# Nanobody variants against a bacterial cupin domain protein

The starting design is a 120-residue nanobody that sits mainly on loops of its target, a bacterial cupin domain-containing protein. All structures here are computed, and every effect on binding is a prediction drawn from them, not a measurement.

Target: MNEPVRYPALQVVDLEAEGAKVTDSYRNMVINRVNGSCLRLAVFDGNYRWHYHPKSDELFIVIEGCLALDLEGGRELHLHPWQSVTIPAMTVHRTRAIGRTVNLCFEELAAETVFVE

Starting design: EVQLVESGGGVVQPGGSLRLSCAASGFTLSNYNMYWYRQAAGIERELIAAILPDGETHYVDSVKGRFTISRDNSENTMYLQMNSLRAEDTGLYYCATFHDSASIKEYRYWGQGTLVTVSS

Structure prediction before any mutation:
């Protein structure tokens, strides 16, 4: 087994409400499973380490705040609420919350992560 | 002093092969993640292959099955075997490593690059 899935199939989840409940400075949880993948919800303000995923893509969606995705060569992608972007396998990146940010991530349950720092 | 020196680039026809070398000095390369990047004209360097200390290897889809990263620990040298070369493989090839904490866009140690040209 991997990380526990918070909600069973056929249960409606209010993602705004789930984000709003979080009072911790950081939370990351698996909301739903979809085949071999999952929907995650994260709440944070700060940076996550530079990394890449060797074999899997991941999709980021913002529902509150602003998420910066820093890429190699100084390129930055900024996601505002209801914007999304796919980060492909073998793409070195980091995530940086600009103020309290709630984002979703759709990715493989068993995604491998390689930290480059 | 840490140094990385790439060699083995050249001109080759489509479908041909080349082997690139990355000679390392000043550190034991098998203790670190080692990377190959390539840079085509007018675009950013892109990660194309990695080898980890435990020997695990990673490749972007565009080179998987055609390129093989490897190392010879006795020579402190990393290699990139490139087979079935295509025109889009043309570019400068760099080896890289990351020793101390720094921003990813400023990899601490890069080689000078070796040019690979695939043309008929």

Numbering is sequential along each chain, not by an antibody scheme, and mutations always refer to the binder. Tyr35 in CDR1 rests against target Tyr52 and Val116, and Phe98 in CDR3 against target Val116 and Glu117. In CDR2, His58 hydrogen bonds to target Tyr52, while Glu56 lies near the like charge of target Glu112. From the framework, Tyr37 hydrogen bonds to target Glu72, and Leu47 and Val60 meet target Met90.

## 1. H58Y/I104F

Besides its hydrogen bond, His58 contacts target Pro54 and Met90; Ile104 in CDR3 has no consistent partner. Scored against the target, this design shows a large predicted loss in affinity. No reliable pose emerges, possibly because tyrosine is too bulky at position 58. The starting design remains the current lead.

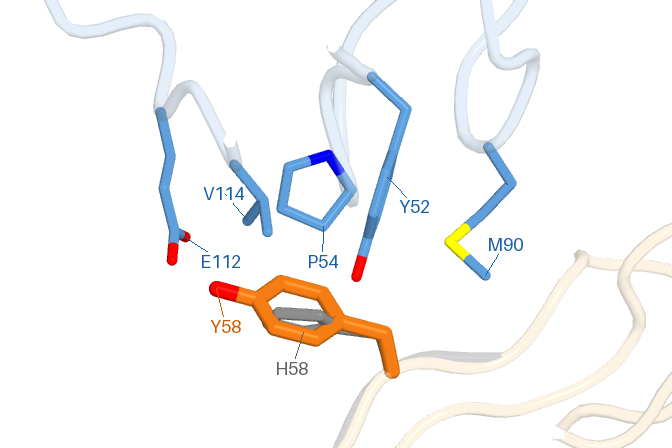
H58Y overlaid on the earlier pose, with the old side chain gray, the new one orange, and target residues including Tyr52, Pro54 and Met90 blue. Each close-up shows one of several predicted models, with close polar atoms joined by dashes; a bond that most other predictions lack is treated as absent in the text.

## 2. L52H/E56K/Y59M

In CDR2, Leu52 grazes target Tyr52, Glu56 neighbors target Glu112, and Tyr59 brushes target Met90. Predicted affinity falls sharply. The binder has no dependable placement, so any benefit from reversing the charge at position 56 cannot be separated from the other mutations.

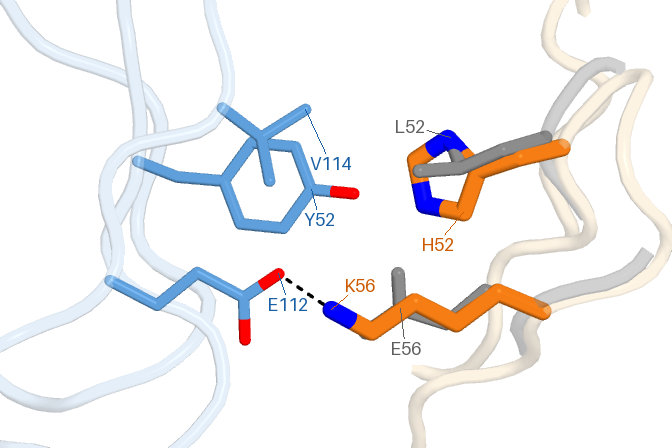
L52H and E56K beside target Tyr52, Glu112 and Val114.

## 3. H58N/F98Y/E106L

His58 bonds to target Tyr52, Phe98 lies on target Val116 and Glu117, and Glu106 in CDR3 makes no lasting contact. For binding, the combination is predicted to be beneficial, and it becomes the current lead.

Asn58 keeps the hydrogen bond and fits against target Tyr52, Pro54 and Met90. Tyr98 bonds to target Glu72, and Leu106 meets target Trp50, an aromatic surface that plausibly suits leucine better than a charged side chain. Elsewhere, Tyr35 bonds to the backbone of target Val116, and Leu52 reaches target Val114. Any of the three mutations may contribute.

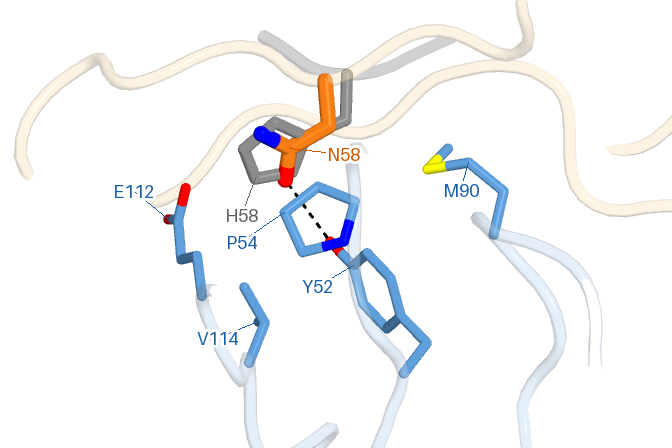
H58N beside target Tyr52, Pro54 and Met90.

## 4. Y35F/N58D

Tyr35 and Asn58 both touch target Tyr52, and Tyr35 also bonds to the target Val116 backbone. One would expect this design to bind more weakly than the current lead. Phe35 keeps the ring contact but loses its hydrogen bond. Asp58 preserves asparagine's contacts but brings a negative charge near target Glu112. Either change could account for the decline.

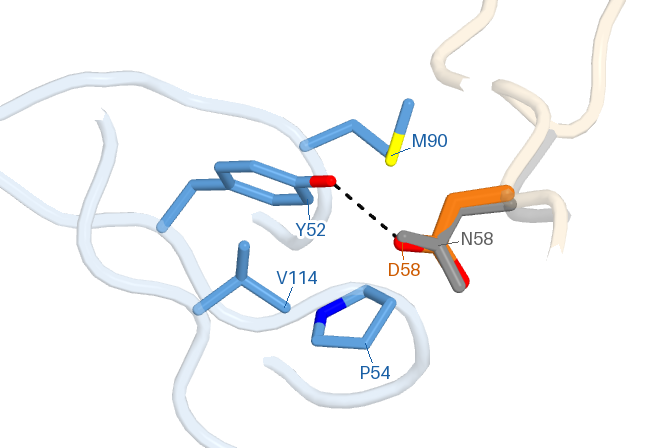
N58D beside target Tyr52, Pro54 and Met90.

## 5. Y35I/E56R

These mutations replace the ring lying on target Tyr52 and the acid near target Glu112. The binder likely ranks far below the current lead, and its pose is uncertain. Branched isoleucine may be a poor substitute for a flat ring, although arginine could also be responsible.

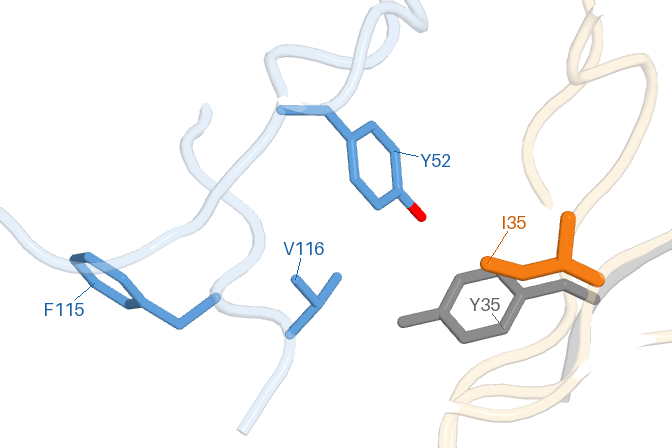
Y35I beside target Tyr52, Phe115 and Val116.

## 6. N33M/Y59M/Y98K

Asn33 in CDR1 hydrogen bonds to the backbone of target Phe115, Tyr59 skims target Pro54 and Met90, and Tyr98 engages target Glu72 and Val116. Relative to the current lead, this design is predicted to bind much worse. It finds no convincing pose, perhaps because methionine cannot replace the amide's bond and lysine lacks an aromatic face.

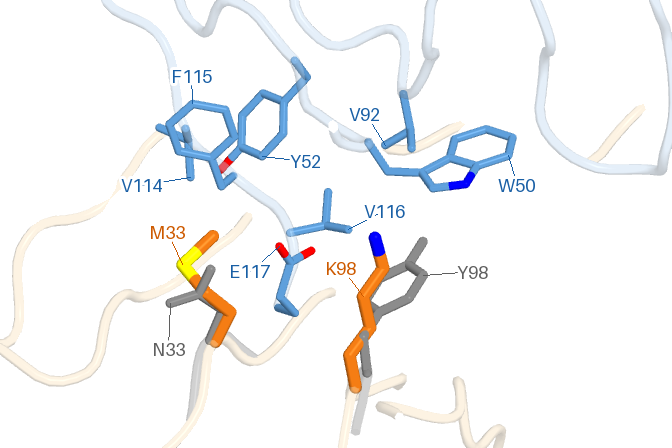
Y98K and N33M overlaid on the earlier pose near target Phe115, Val116 and Glu117.

## 7. Y59A/Y98A/R108G

Tyr59 sits at the interface edge, while Tyr98 and Arg108 in CDR3 hold target Glu72 by a hydrogen bond and a salt bridge, respectively. The computed result is a large loss in affinity. No placement is trustworthy; shortening all three side chains probably removes too much contact surface.

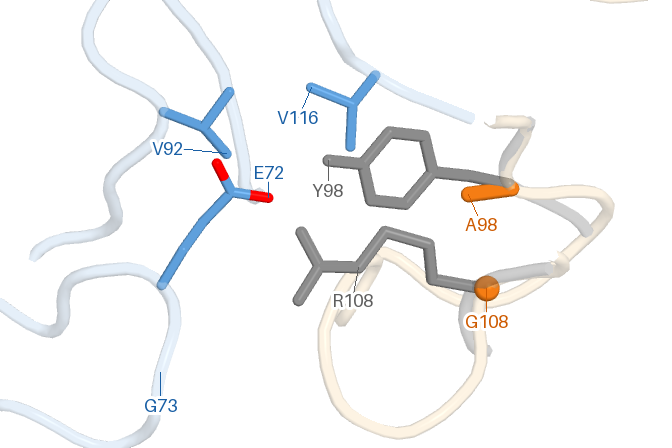
Y98A and R108G overlaid on the earlier pose near target Glu72, Gly73, Val92 and Val116.

## 8. N33M/L106T

Asn33 bonds to the target Phe115 backbone, and Leu106 rests on target Trp50. This pair leads to a steep drop in predicted affinity. The pose is unresolved, but losing an amide and shrinking a hydrophobic side chain could weaken two separate anchors.

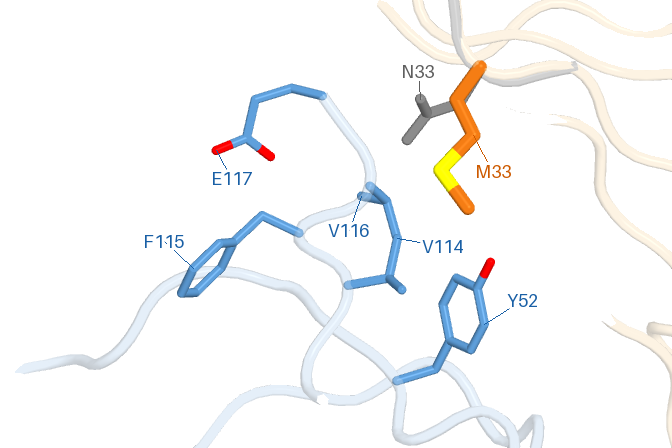
N33M overlaid on the earlier pose near target Val114, Phe115 and Val116.

## 9. N33S/Y35V/L106I

Asn33 and Tyr35 bond to the target backbone at Phe115 and Val116, and Leu106 contacts target Trp50. These mutations are predicted to be very harmful to binding. No clear interface forms in the model. Serine may be too short to reach the backbone, and valine has neither tyrosine's ring nor its hydroxyl.

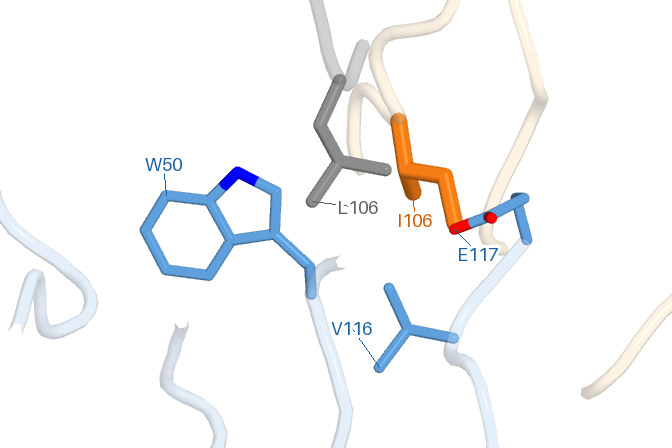
L106I overlaid on the earlier pose near target Trp50, Val116 and Glu117.

## 10. Y98D/R108K

Tyr98 and Arg108 share target Glu72 as a partner. Compared with the current lead, this design is expected to bind far more weakly. It cannot be placed with confidence. Lysine conserves the positive charge, but aspartate puts an acid where target Glu72 could repel it.

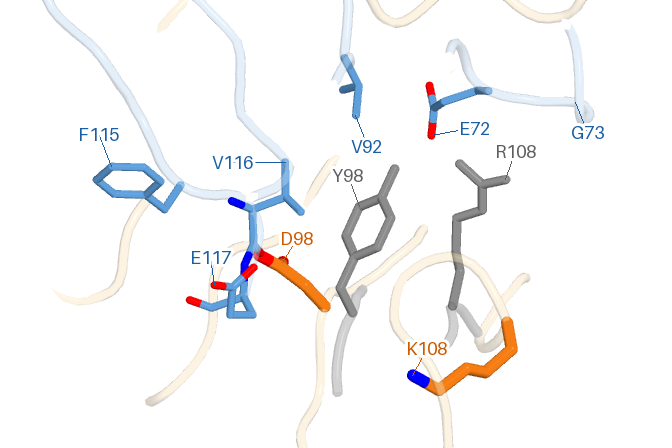
Y98D and R108K overlaid on the earlier pose near target Glu72, Val92 and Val116.

## 11. Y98F/D100V/I104N

Tyr98 touches target Glu72 and Val116, whereas Asp100 and Ile104, also in CDR3, have no stable partners. With these mutations, the binder likely ranks above the current lead, and it takes that place.

Phe98 gives up the hydrogen bond but stays on target Val116. Val100 lies against target Trp50 and Glu117, bonding to the latter through its own backbone, and His99 also bonds to target Glu117. The Asn104 side chain hydrogen bonds to target Asn47 and the Tyr48 backbone, while its backbone bonds to target Trp50 and Arg94. This new network, together with the removal of an acid near target Glu117, plausibly outweighs the lost bond.

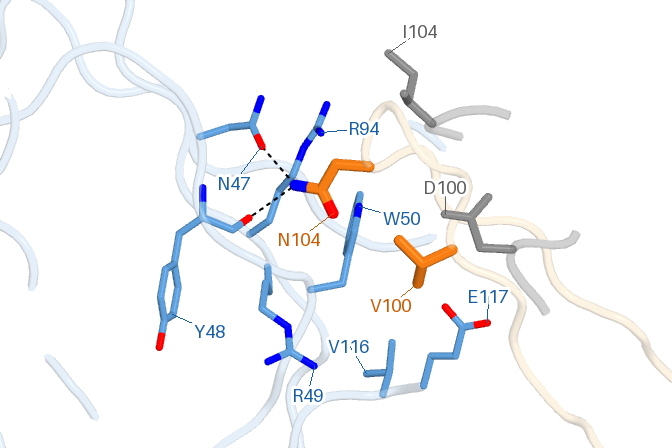
I104N and D100V near target Asn47, Tyr48, Trp50, Arg94 and Glu117, with the old binder overlaid on the new pose.

## 12. Y59I/F98Y/N104V

Tyr59 lightly contacts target Pro54 and Met90, Phe98 meets target Val116, and Asn104 bonds to the target loop around Asn47. Modeling gives a large loss in affinity and no settled pose. Valine cannot make asparagine's side-chain bonds, a likelier cause than Tyr98, which an earlier lead accommodates.

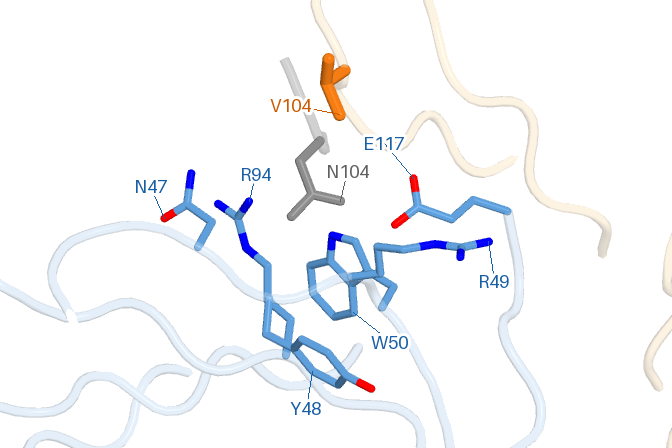
N104V beside target Asn47, Tyr48, Trp50 and Arg94.

## 13. N33L/Y59N/L106Y

In the current lead, Asn33 bonds to the backbones of target Phe115 and Val116, Tyr59 is peripheral, and Leu106 sits on target Trp50. Predicted affinity drops greatly, and the binder's position is unclear. Leucine cannot supply the amide's bonds, and tyrosine may crowd the target tryptophan.

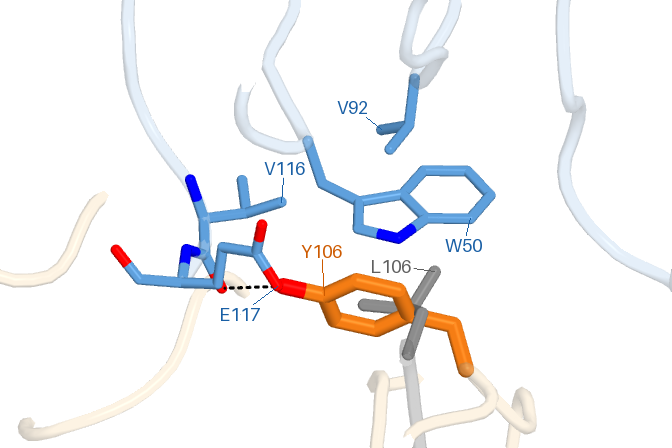
L106Y beside target Trp50, Val92 and Val116.

## 14. N33R/Y59M

Asn33 holds the target backbone at Phe115 and Val116, and Tyr59 grazes target Pro54 and Met90. The pair is predicted to be strongly detrimental to binding. Arg33 bonds to the backbones of target Phe115 and Glu117 and lies along target Val116 and Glu117, while Met59 just reaches target Met90. These contacts do not explain so large a loss.

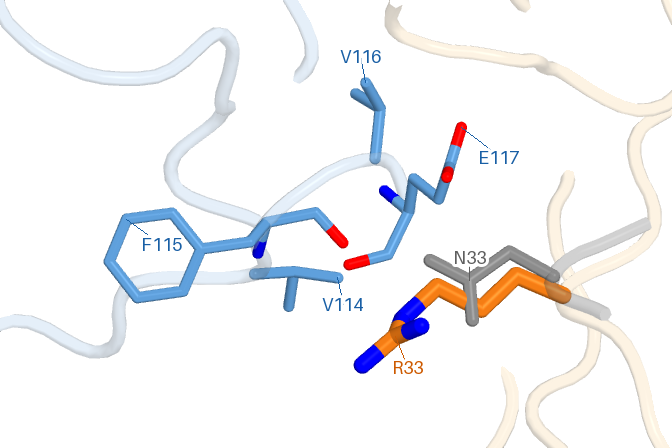
N33R beside target Phe115, Val116 and Glu117.

## 15. Y35F/R108Q

Tyr35 contacts target Tyr52 and bonds to the target Val116 backbone; Arg108 forms a salt bridge with target Glu72. One would expect this design to bind more tightly, and it becomes the current lead.

Phe35 stays on target Tyr52. Gln108 lies against target Glu72 and bonds to the target Gly73 backbone. Framework Glu44 gains a salt bridge to target Arg75, Phe98 reaches target Glu72, and Val100 reaches target Val116, although His99 loses its bond to target Glu117. The gain may reflect this wider adjustment. Y35F also occurs in design 4, which hints that N58D is the liability there, though the backgrounds differ.

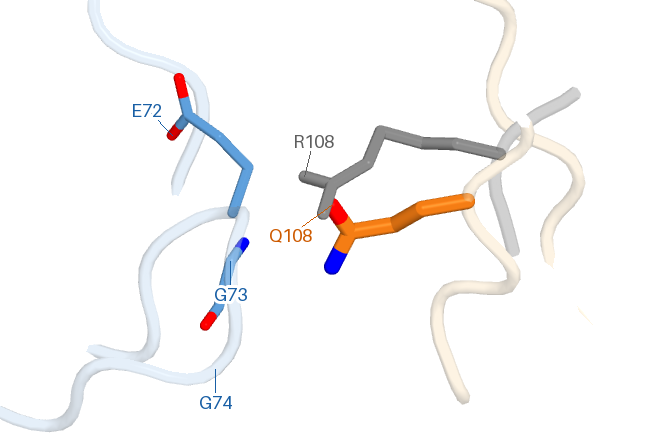
R108Q beside target Glu72, Gly73 and Gly74.

## 16. N58Y/H99K/L106I

Asn58 fits against target Tyr52, Pro54 and Met90, His99 brushes target Glu117, and Leu106 now touches target Trp50 and Glu72. The binder is predicted to rank far below the current lead, with no credible pose. Tyr58 and Ile106 each appear in an earlier unfavorable design, suggesting a poor steric fit at one or both sites.

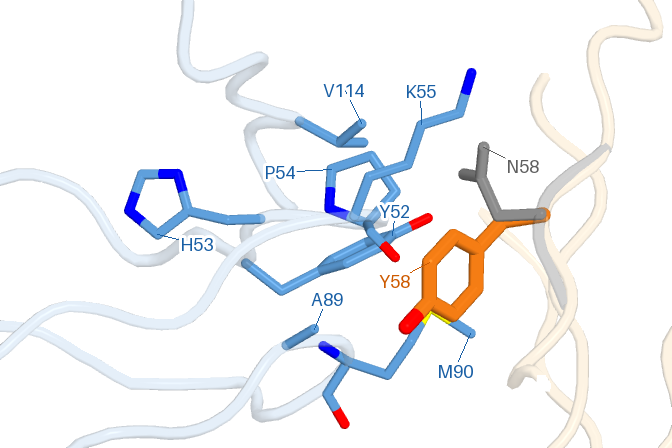
N58Y overlaid on the earlier pose near target Tyr52, Pro54 and Met90.

## 17. Y32F/K105S/L106V

Tyr32 in CDR1 and Lys105 in CDR3 make glancing contact with target Glu117 and Trp50, respectively, while Leu106 rests on target Trp50 and Glu72. Relative to the current lead, predicted binding is much worse. The pose is indeterminate. Valine may be too short to fill leucine's place, though its effect is not isolated.

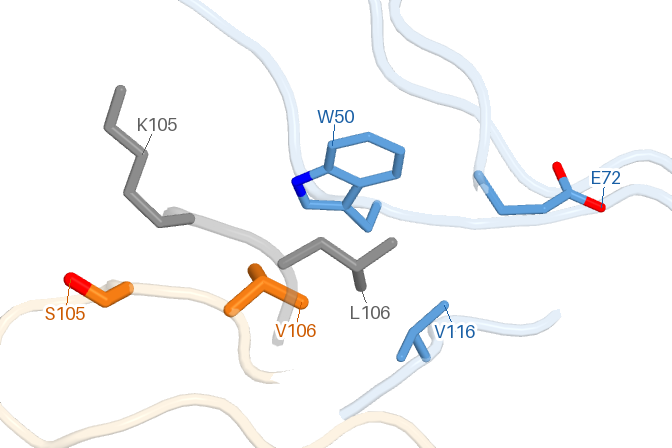
L106V and K105S overlaid on the earlier pose near target Trp50, Glu72 and Val116.

## The final design and what the target favors

Design 15 is the best overall, with a confidently modeled interface and far better predicted binding than the start. It carries Y35F/H58N/D100V/I104N/E106L/R108Q, with position 98 back at phenylalanine.

Final design: EVQLVESGGGVVQPGGSLRLSCAASGFTLSNYNMFWYRQAAGIERELIAAILPDGETNYVDSVKGRFTISRDNSENTMYLQMNSLRAEDTGLYYCATFHVSASNKLYQYWGQGTLVTVSS

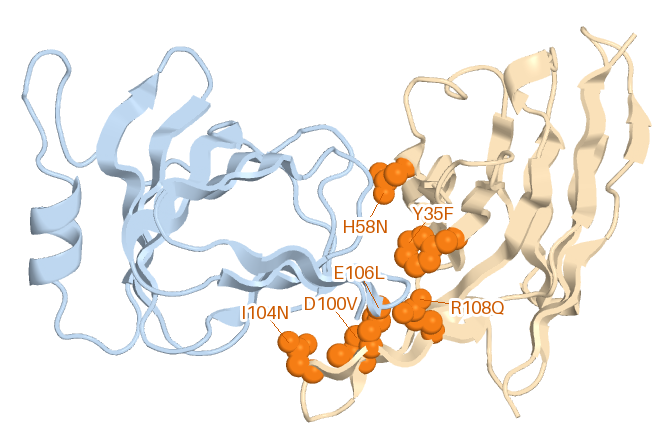
The final complex, with the target pale blue, the binder pale orange, and side chains that differ from the start as orange spheres.

Because every design changes several residues, preferences at single positions are inferences. The predictions favor hydrophobic side chains at the center: Phe35 on target Tyr52, an aromatic ring at 98 near target Glu72 and Val92, and Val100 and Leu106 on target Trp50.

Around these, they favor neutral amides that hydrogen bond to the target: Asn33 to its Phe115 and Val116 backbone, Asn58 to its Tyr52, Asn104 to its Asn47 and Tyr48, and Gln108 to its Gly73 backbone. Framework Tyr37, Glu44 and Leu47 complete the interface at target Glu72, Arg75 and Met90, respectively.

The predictions disfavor designs that replace binder Asn33, Asn104 or Leu106, remove the ring at 35 or 98, or put tyrosine or aspartate at 58. Designs with a positive charge at 56 also fare poorly despite the nearby target acid, as does every design that replaces binder Tyr59, however light its contacts appear.